The target was the FKBP-type PPIase domain of trigger factor from Aromatoleum aromaticum.

Target sequence: GDRVVIDFAGRKDGELFEGGKAQDFPFVIGAGSMLKDFESAVGGLKVGETKTFEMTFPEDYHAADLAGQKVEFEITVKGVEAPILP

Starting nanobody, numbered sequentially along the chain: QVQLVESGGGSVQPGESLRLSCQASGRDFSKFSMAWYRQAPGKQRELVARIGTKGITKYGDSAWGRFTISRDNTRNTVYLQMTSLNVEDTAVYYCNGVLVPKIAFLYGDEYWGRGTQVTVSS

Backbone model:
């Protein structure tokens, strides 16, 4: 679990899609809050690093317009914080 | 807190139709992606149909144009109209709801009904 802050932009057939773009988005790696393919793509990046990757949403994904669709994400890591463990 | 209650299940002969209903309690039904899943004995649970917050539908392989999902946000209800039923459609049918998050790759809070039995016997 590191806490990361990222910018991301997702495109389906070259066009941004709803919920696919944000800046300064925080999350904790390994918390189980997101699709594994996206989490894995972020998990290997260093601060300042940008990565483009393709991802296919699960066929049963809750966003019906994205279910089963292949998209391309561009991610930039803005910050990484190690967890404060009890 | 959201509760989902299915109704409309029963026993029918092959070729007949049934309409399943799922009544949702709680707030913000229009923000939920709603779905029907089914599980036949000895098989894994499978998606039958999903209807998103904007009304876009997605159907599983088992539906093949025979089933239609719809929703009525004024009554907090999702429906599954099943036609041309066959013995392979025998299963427990479950209502599913996911509170859709703002960010596309996140999981939303997921809720399940207890299921309604559909039996197609020849």
């Amino acid at each position: 679990g590191d806490r990361v802050v990222i910018d991301f932009a997702g495109r389906k057939d070259g066009e941004l899609f709803e919920g696919g773009k944000a800046q300064d988005f925080p999350f904790v790696i390994g918390a189980g809050s997101m699709l594994k393919d996206f989490e894995s793509a972020v998990g290997g990046l260093k601060v300042g690093e940008t990565k483009t990757f393709e991802m296919t949403f699960p066929e049963d994904y809750h966003a019906a317009d994205l279910a089963g669709q292949k998209v391309e994400f561009e991610i930039t890591v803005k910050g990484v914080e190690a967890p404060i463990l009890p | 807190q959201v509760q989902l209650v299915e109704s409309g299940g029963g026993s029918v002969q092959p070729g007949e139709s049934l309409r399943l209903s799922c009544q949702a309690s709680g707030r913000d039904f229009s923000k939920f992606s709603m779905a029907w899943y089914r599980q036949a004995p000895g098989k894994q649970r499978e998606l039958v149909a999903r209807i998103g917050t904007k009304g876009i539908t997605k159907y599983g392989d088992s539906a093949w144009g025979r089933f239609t999902i719809s929703r009525d946000n004024t009554r907090n209800t999702v429906y599954l109209q099943m036609t041309s039923l066959n013995v392979e459609d025998t299963a427990v049918y479950y209502c599913n709801g996911v509170l859709v998050p703002k960010i596309a790759f996140l999981y939303g809070d997921e809720y399940w009904g207890r299921g309604t039995q559909v039996t197609v016997s020849s």

All structures and binding outcomes here were computed, and none was measured.

## Candidate 1

The starting nanobody, the first parent, received I56Q, A104P and Y107I. Its Ile56 had touched target Ala64 and Asp65, while the backbones of Ala104 and Tyr107 hydrogen-bonded to target Gly19 and Ser33, respectively. The variant was predicted to bind far worse, with no reliable pose. Proline lacks a backbone NH and may have disrupted bonding at 104, though the swaps were not separated.

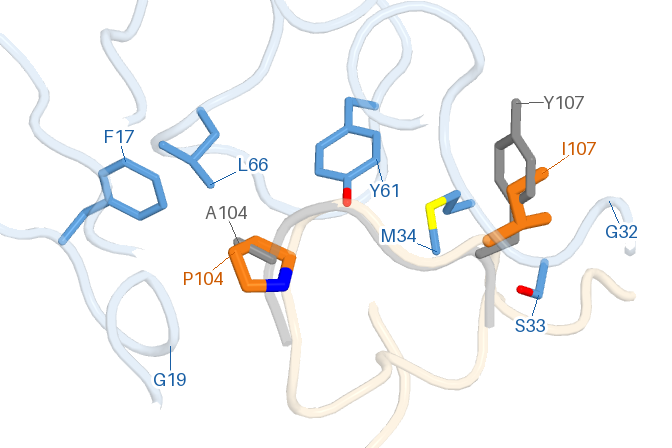
A104P and Y107I near target Phe17, Gly19, Ser33 and Met34, with old side chains gray, new ones orange and target residues blue. Here and below, any dashes link polar atoms that lie close in one sampled model; the discussion ignores those that don't recur across predictions.

## Candidate 2

A104Y enlarged a CDR3 alanine that lay against target Phe17 and Gly19 and also bonded through its backbone to target Tyr61. Predicted affinity fell sharply, and no convincing complex formed. This close approach probably left no room for a ring.

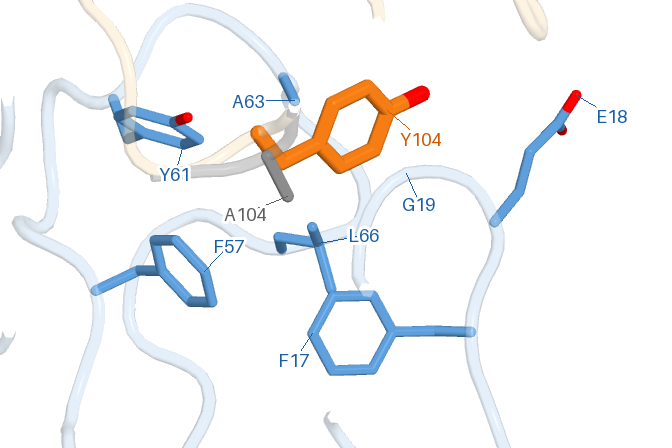
A104Y near target Phe17, Gly19 and Tyr61.

## Candidate 3

K58R, I103V and Y107L came together. Binder Lys58 had formed a salt bridge with target Glu59, Ile103 had touched target Phe8 and Phe25, and Tyr107 had covered target Ser33, Met34 and Leu35. The modelled interaction was essentially unaffected, and the parent stayed. All three replacements kept those contacts, Arg58 adding a hydrogen bond to Glu59's backbone, so similar chemistry apparently sufficed.

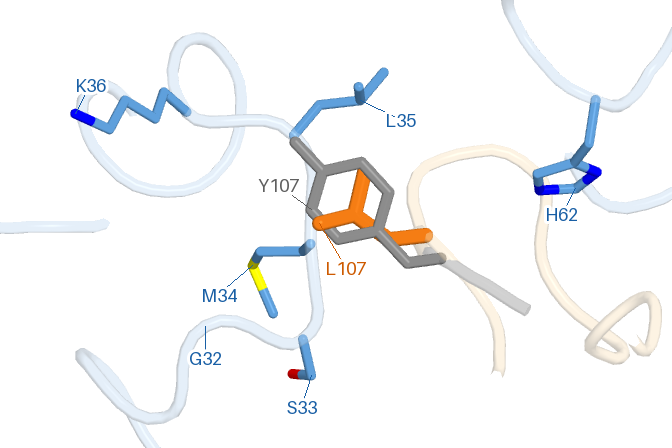
Y107L near target Ser33, Met34 and Leu35.

## Candidate 4

Alongside K58Y, at the salt bridge to target Glu59, S33T and P101N changed binder residues that touched target His62. Predicted affinity came out behind the parent's. Binder Thr33 kept the serine's hydrogen bond to the His62 backbone, but Tyr58 only grazed Glu59 and Asn101 found no lasting partner. Either loss could have contributed.

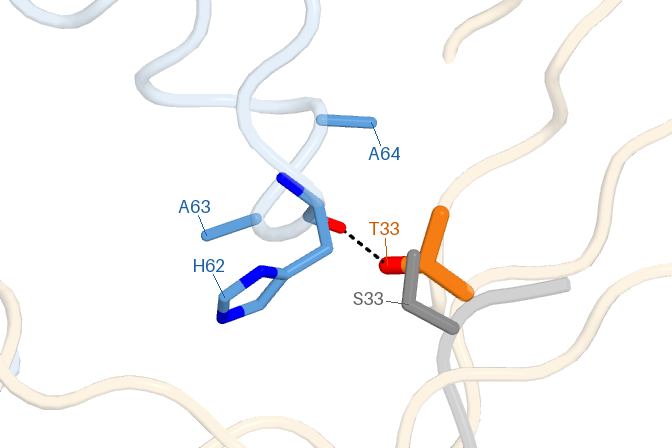
S33T near target His62, Ala63 and Ala64.

## Candidate 5

G52F replaced a binder glycine that skimmed target Ala64, while V98Q and V100Q replaced valines resting against target His62. In silico, affinity declined steeply, leaving no trustworthy pose. Crowding at 52 or polar groups in the histidine's nonpolar surroundings were both plausible causes.

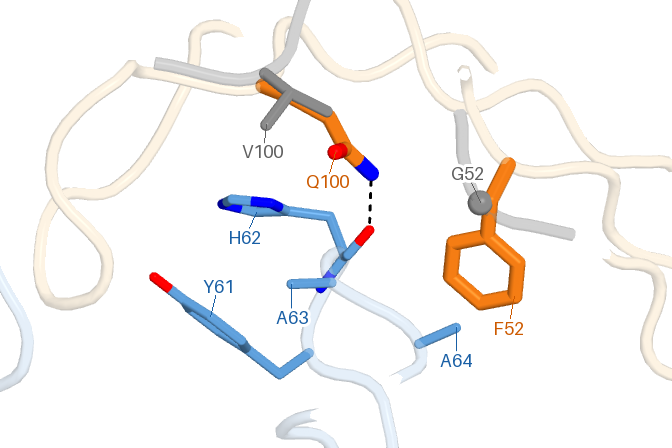
G52F and V100Q near target His62 and Ala64.

## Candidate 6

V100Y, I103V and F105V altered CDR3. Val100 had met target His62, Ile103 had met target Phe8 and Phe25, and Phe105 had filled a hydrophobic pocket of target Phe8, Phe25, Met34, Phe38 and Phe73. According to the prediction, binding was much worse, without a dependable pose. Since I103V had been tolerated in candidate 3, an underfilled pocket or bulk at 100 seemed likelier explanations.

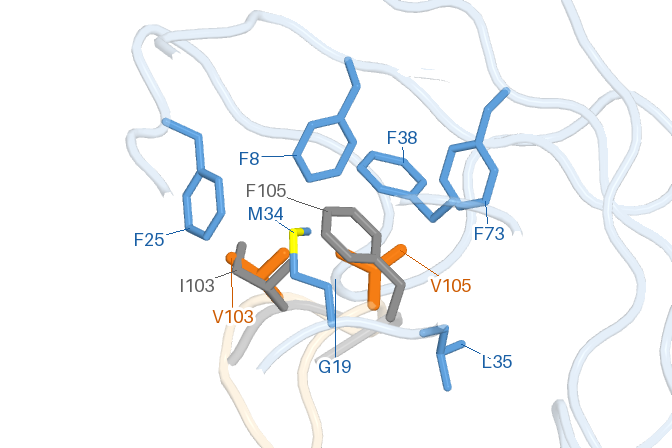
F105V and I103V near target Phe8, Phe25, Phe38 and Phe73.

## Candidate 7

V98I, F105I and Y107P changed the binder residues facing target His62, the hydrophobic pocket and target Ser33 to Leu35, respectively. Computed affinity stayed about where it was, and the swaps were not kept. Binder Ile98 still met His62 and Ile105 retained most of the pocket, but backbone bonds to target Leu35 and Ser33 disappeared, as did the Glu59 salt bridge. The contacts did not explain the even result.

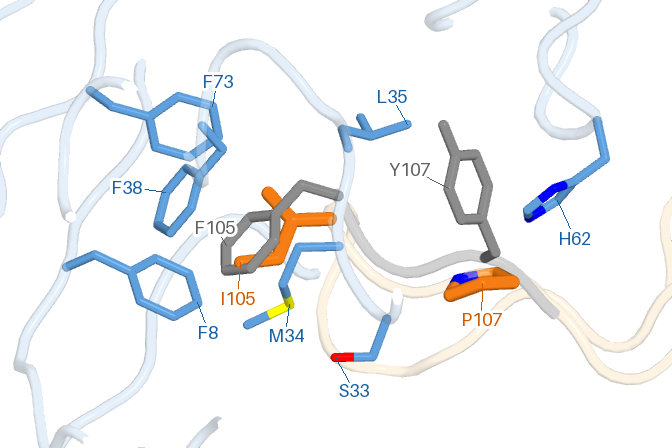
F105I and Y107P near target Phe8, Ser33, Met34 and Phe38.

## Candidate 8

I103L moved the branch point of a binder side chain lying against target Phe8 and Phe25. The predicted interaction suffered. Leucine reached the same rings, so no lost contact accounted for this. The site may prefer the β-branched shape shared by isoleucine and valine.

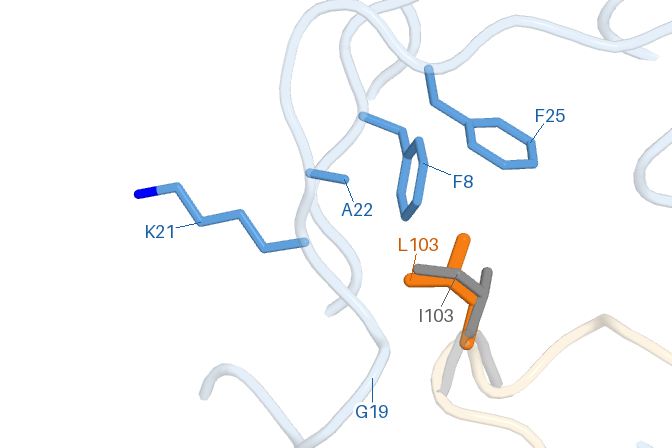
I103L near target Phe8 and Phe25.

## Candidate 9

V100L and P101I changed binder residues bordering target His62, and Y107K replaced the ring over target Ser33, Met34 and Leu35. Modelled affinity came out far behind the parent's, with no credible pose. Altered packing around the histidine or a charge on that largely nonpolar patch could have been responsible.

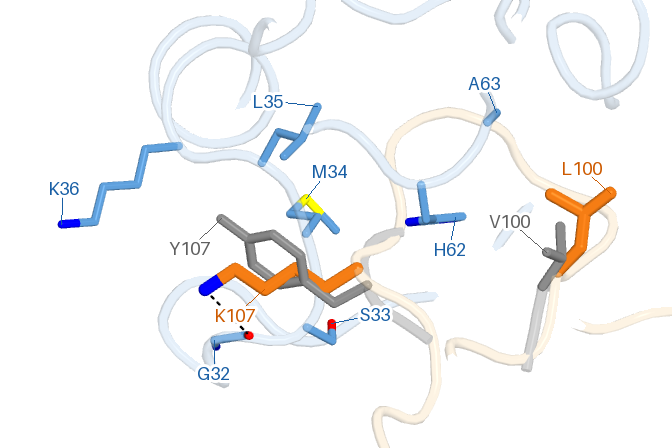
Y107K and V100L near target Met34, Leu35 and His62.

## Candidate 10

L106Y replaced a binder leucine that touched target Phe25 and Met34 and bonded through its backbone to target Tyr61. In silico, affinity improved, and this variant became the parent. Tyrosine kept those contacts and also reached target Ser33, while binder Arg50 gained a hydrogen bond to the Tyr61 backbone. The longer side chain probably covered more of the pocket's rim.

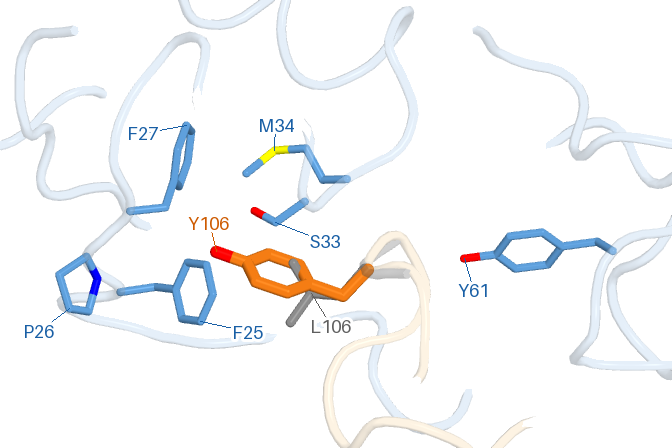
L106Y near target Phe25, Ser33, Met34 and Tyr61.

## Candidate 11

V98L lengthened a binder valine in contact with target His62. The variant was predicted to bind far worse than the new parent and had no reliable pose. Isoleucine had been tolerated here in candidate 7, suggesting that β-branching mattered more than size.

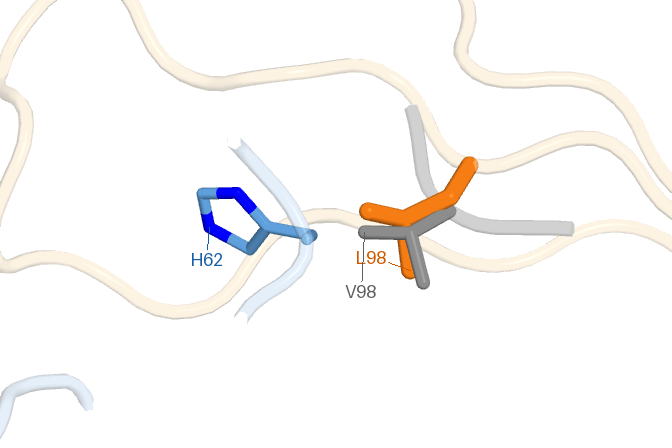
V98L beside target His62.

## Candidate 12

G108F put a ring on a CDR3 glycine that only brushed target His62. Predicted affinity dropped steeply, and the binder found no convincing placement. The ring may have clashed, or the loop may have needed glycine's backbone freedom.

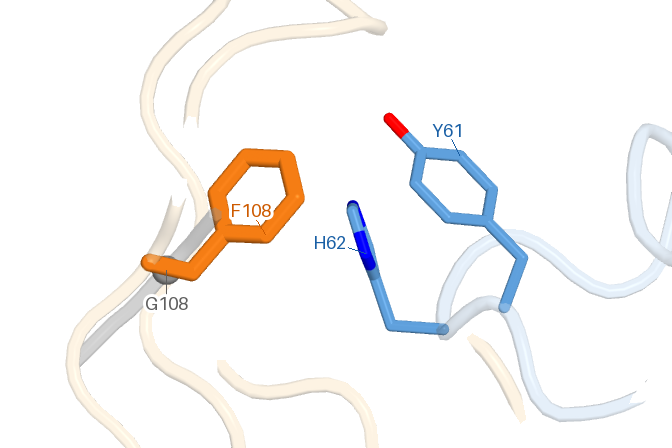
G108F near target Tyr61 and His62.

## Candidate 13

S33W replaced the binder's CDR1 serine, which touched target His62 and hydrogen-bonded to its backbone. The computed interaction suffered badly, leaving no dependable pose. Tryptophan lacks the hydroxyl and was probably too large for a spot where threonine had preserved the bond.

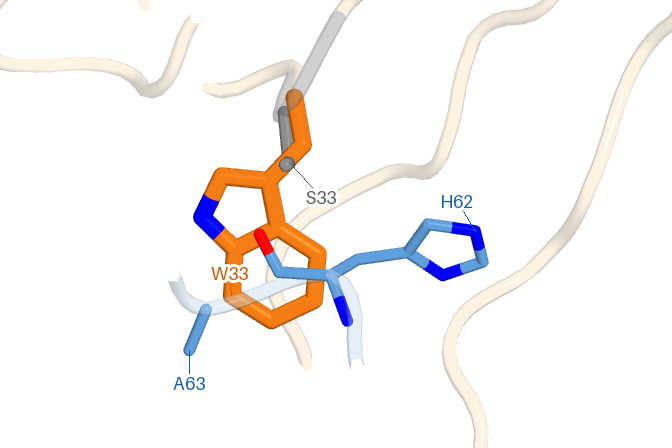
S33W near target His62 and Ala63.

## Candidate 14

R50G, G52R and P101A came together. Binder Arg50 had contacted target Tyr61 and His62, Gly52 had skimmed target Ala64, and Pro101 had leaned on His62. Predicted affinity came out far behind, without a trustworthy pose. Removing packing around the histidine and adding bulk at 52 may each have hurt.

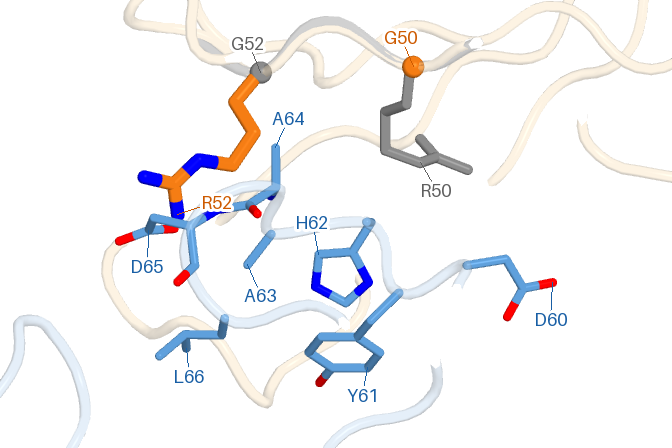
G52R and R50G, laid onto the parent's pose, near target Tyr61, His62 and Ala64.

## Candidate 15

K58R, Y106K and Y107F were combined. In the parent, Lys58 bonded to target Glu59 and Ala67, Tyr106 touched target Phe25, Ser33 and Met34, and Tyr107 covered target Gly32 to Leu35. In silico, affinity improved, and all three swaps were carried forward.

Binder Arg58 lost the salt bridge but kept the Ala67 backbone bond and lay against target Ala64 and Ala67. Lys106 retained only Phe25 and its backbone bond to target Tyr61, while Phe107 kept the tyrosine's contacts. Lysine's hydrocarbon stem may have stood in for the ring, but the contacts did not clearly explain the gain, and no single swap could be credited.

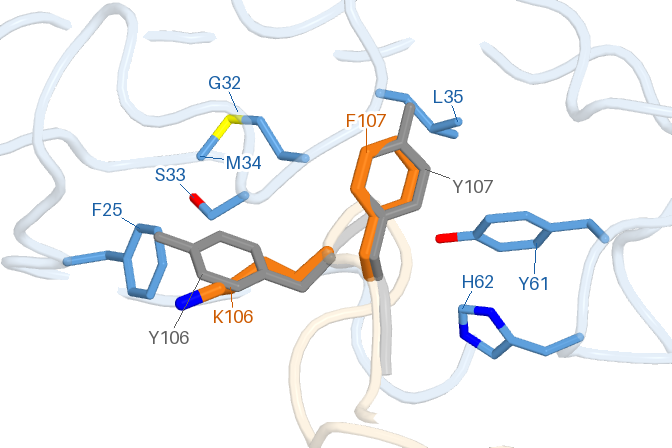
Y107F and Y106K near target Phe25, Ser33, Met34 and Leu35.

## Candidate 16

G52T added a small branched side chain where the binder passed lightly by target Ala64. The prediction put binding far below the parent's, with no credible pose. As with phenylalanine and arginine here, tight space or a backbone shape requiring glycine could explain it.

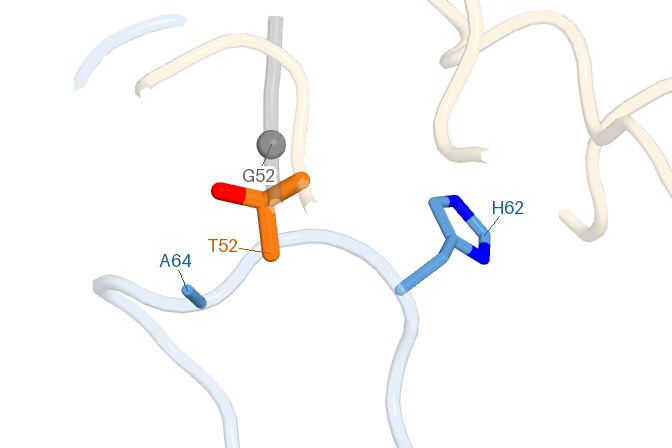
G52T near target His62 and Ala64.

## Candidate 17

S33D, R58K and I103G changed the binder's contacts with target His62, with Ala64 and Ala67, and with Phe8 and Phe25, respectively. Modelled affinity fell sharply, and no reliable complex emerged. Lysine had served at 58 before, so suspicion fell on aspartate, a poor hydrogen-bond donor, and on the lost hydrophobic side chain at 103.

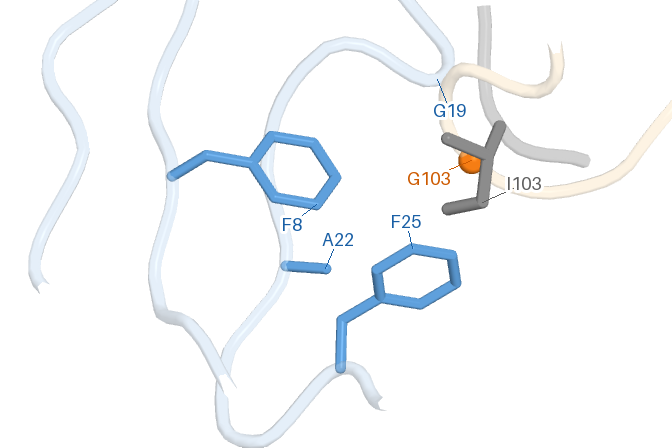
I103G, laid onto the parent's pose, near target Phe8 and Phe25.

## Candidate 18

R58Q, V100L and F107R replaced binder residues touching target Ala64 and Ala67, His62, and Gly32 to Leu35, respectively. The predicted interaction suffered heavily, with no convincing pose. Like candidate 9, this paired leucine at 100 with a positive charge at 107, so their effects could not be separated.

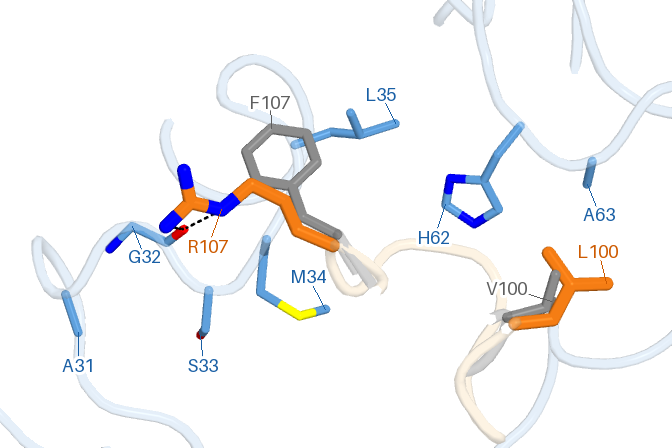
F107R and V100L near target Met34, Leu35 and His62.

## What the predictions favored

Candidate 15 was the best design, differing from the start by K58R, L106K and Y107F. It was predicted to bind far better than the start, with a moderately confident interface that also included a salt bridge from binder Lys54 to target Glu18.

Final sequence: QVQLVESGGGSVQPGESLRLSCQASGRDFSKFSMAWYRQAPGKQRELVARIGTKGITRYGDSAWGRFTISRDNTRNTVYLQMTSLNVEDTAVYYCNGVLVPKIAFKFGDEYWGRGTQVTVSS

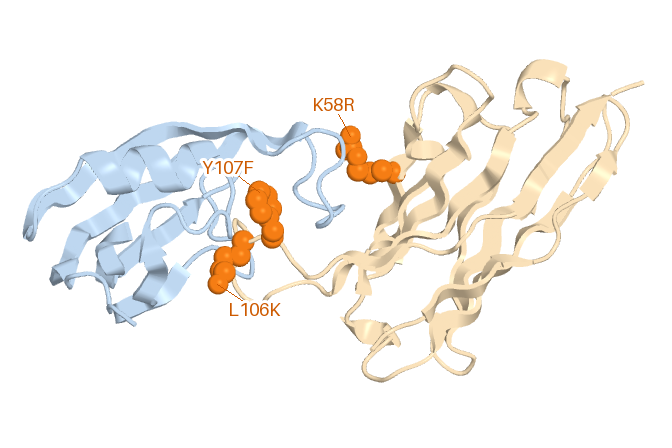
The final complex, with the target pale blue, the binder pale orange and side chains differing from the start as orange spheres.

The predictions favored a CDR3 that filled the target's aromatic pocket and hydrogen-bonded through its backbone to target Gly19, Ser33, Leu35 and Tyr61. In the binder, that meant a β-branched hydrophobe at 103, a small alanine at 104 and a sizeable hydrophobe at 105, with phenylalanine making the fullest contact. Position 106 did well with long side chains reaching target Phe25. The best design had phenylalanine at 107, where leucine and proline were tolerated in combination and positive charges appeared only in much weaker candidates.

Around target His62, the predictions favored the binder's original residues: a small hydroxyl at 33, Arg50, a β-branched residue at 98, Val100 and Pro101, although 50, 100 and 101 were changed only alongside other positions. Arginine or lysine suited 58, and the Glu59 salt bridge was dispensable. The clearest things to avoid were large side chains at binder 33, 104 and 108, leucine at 98 or 103, and replacing Gly52.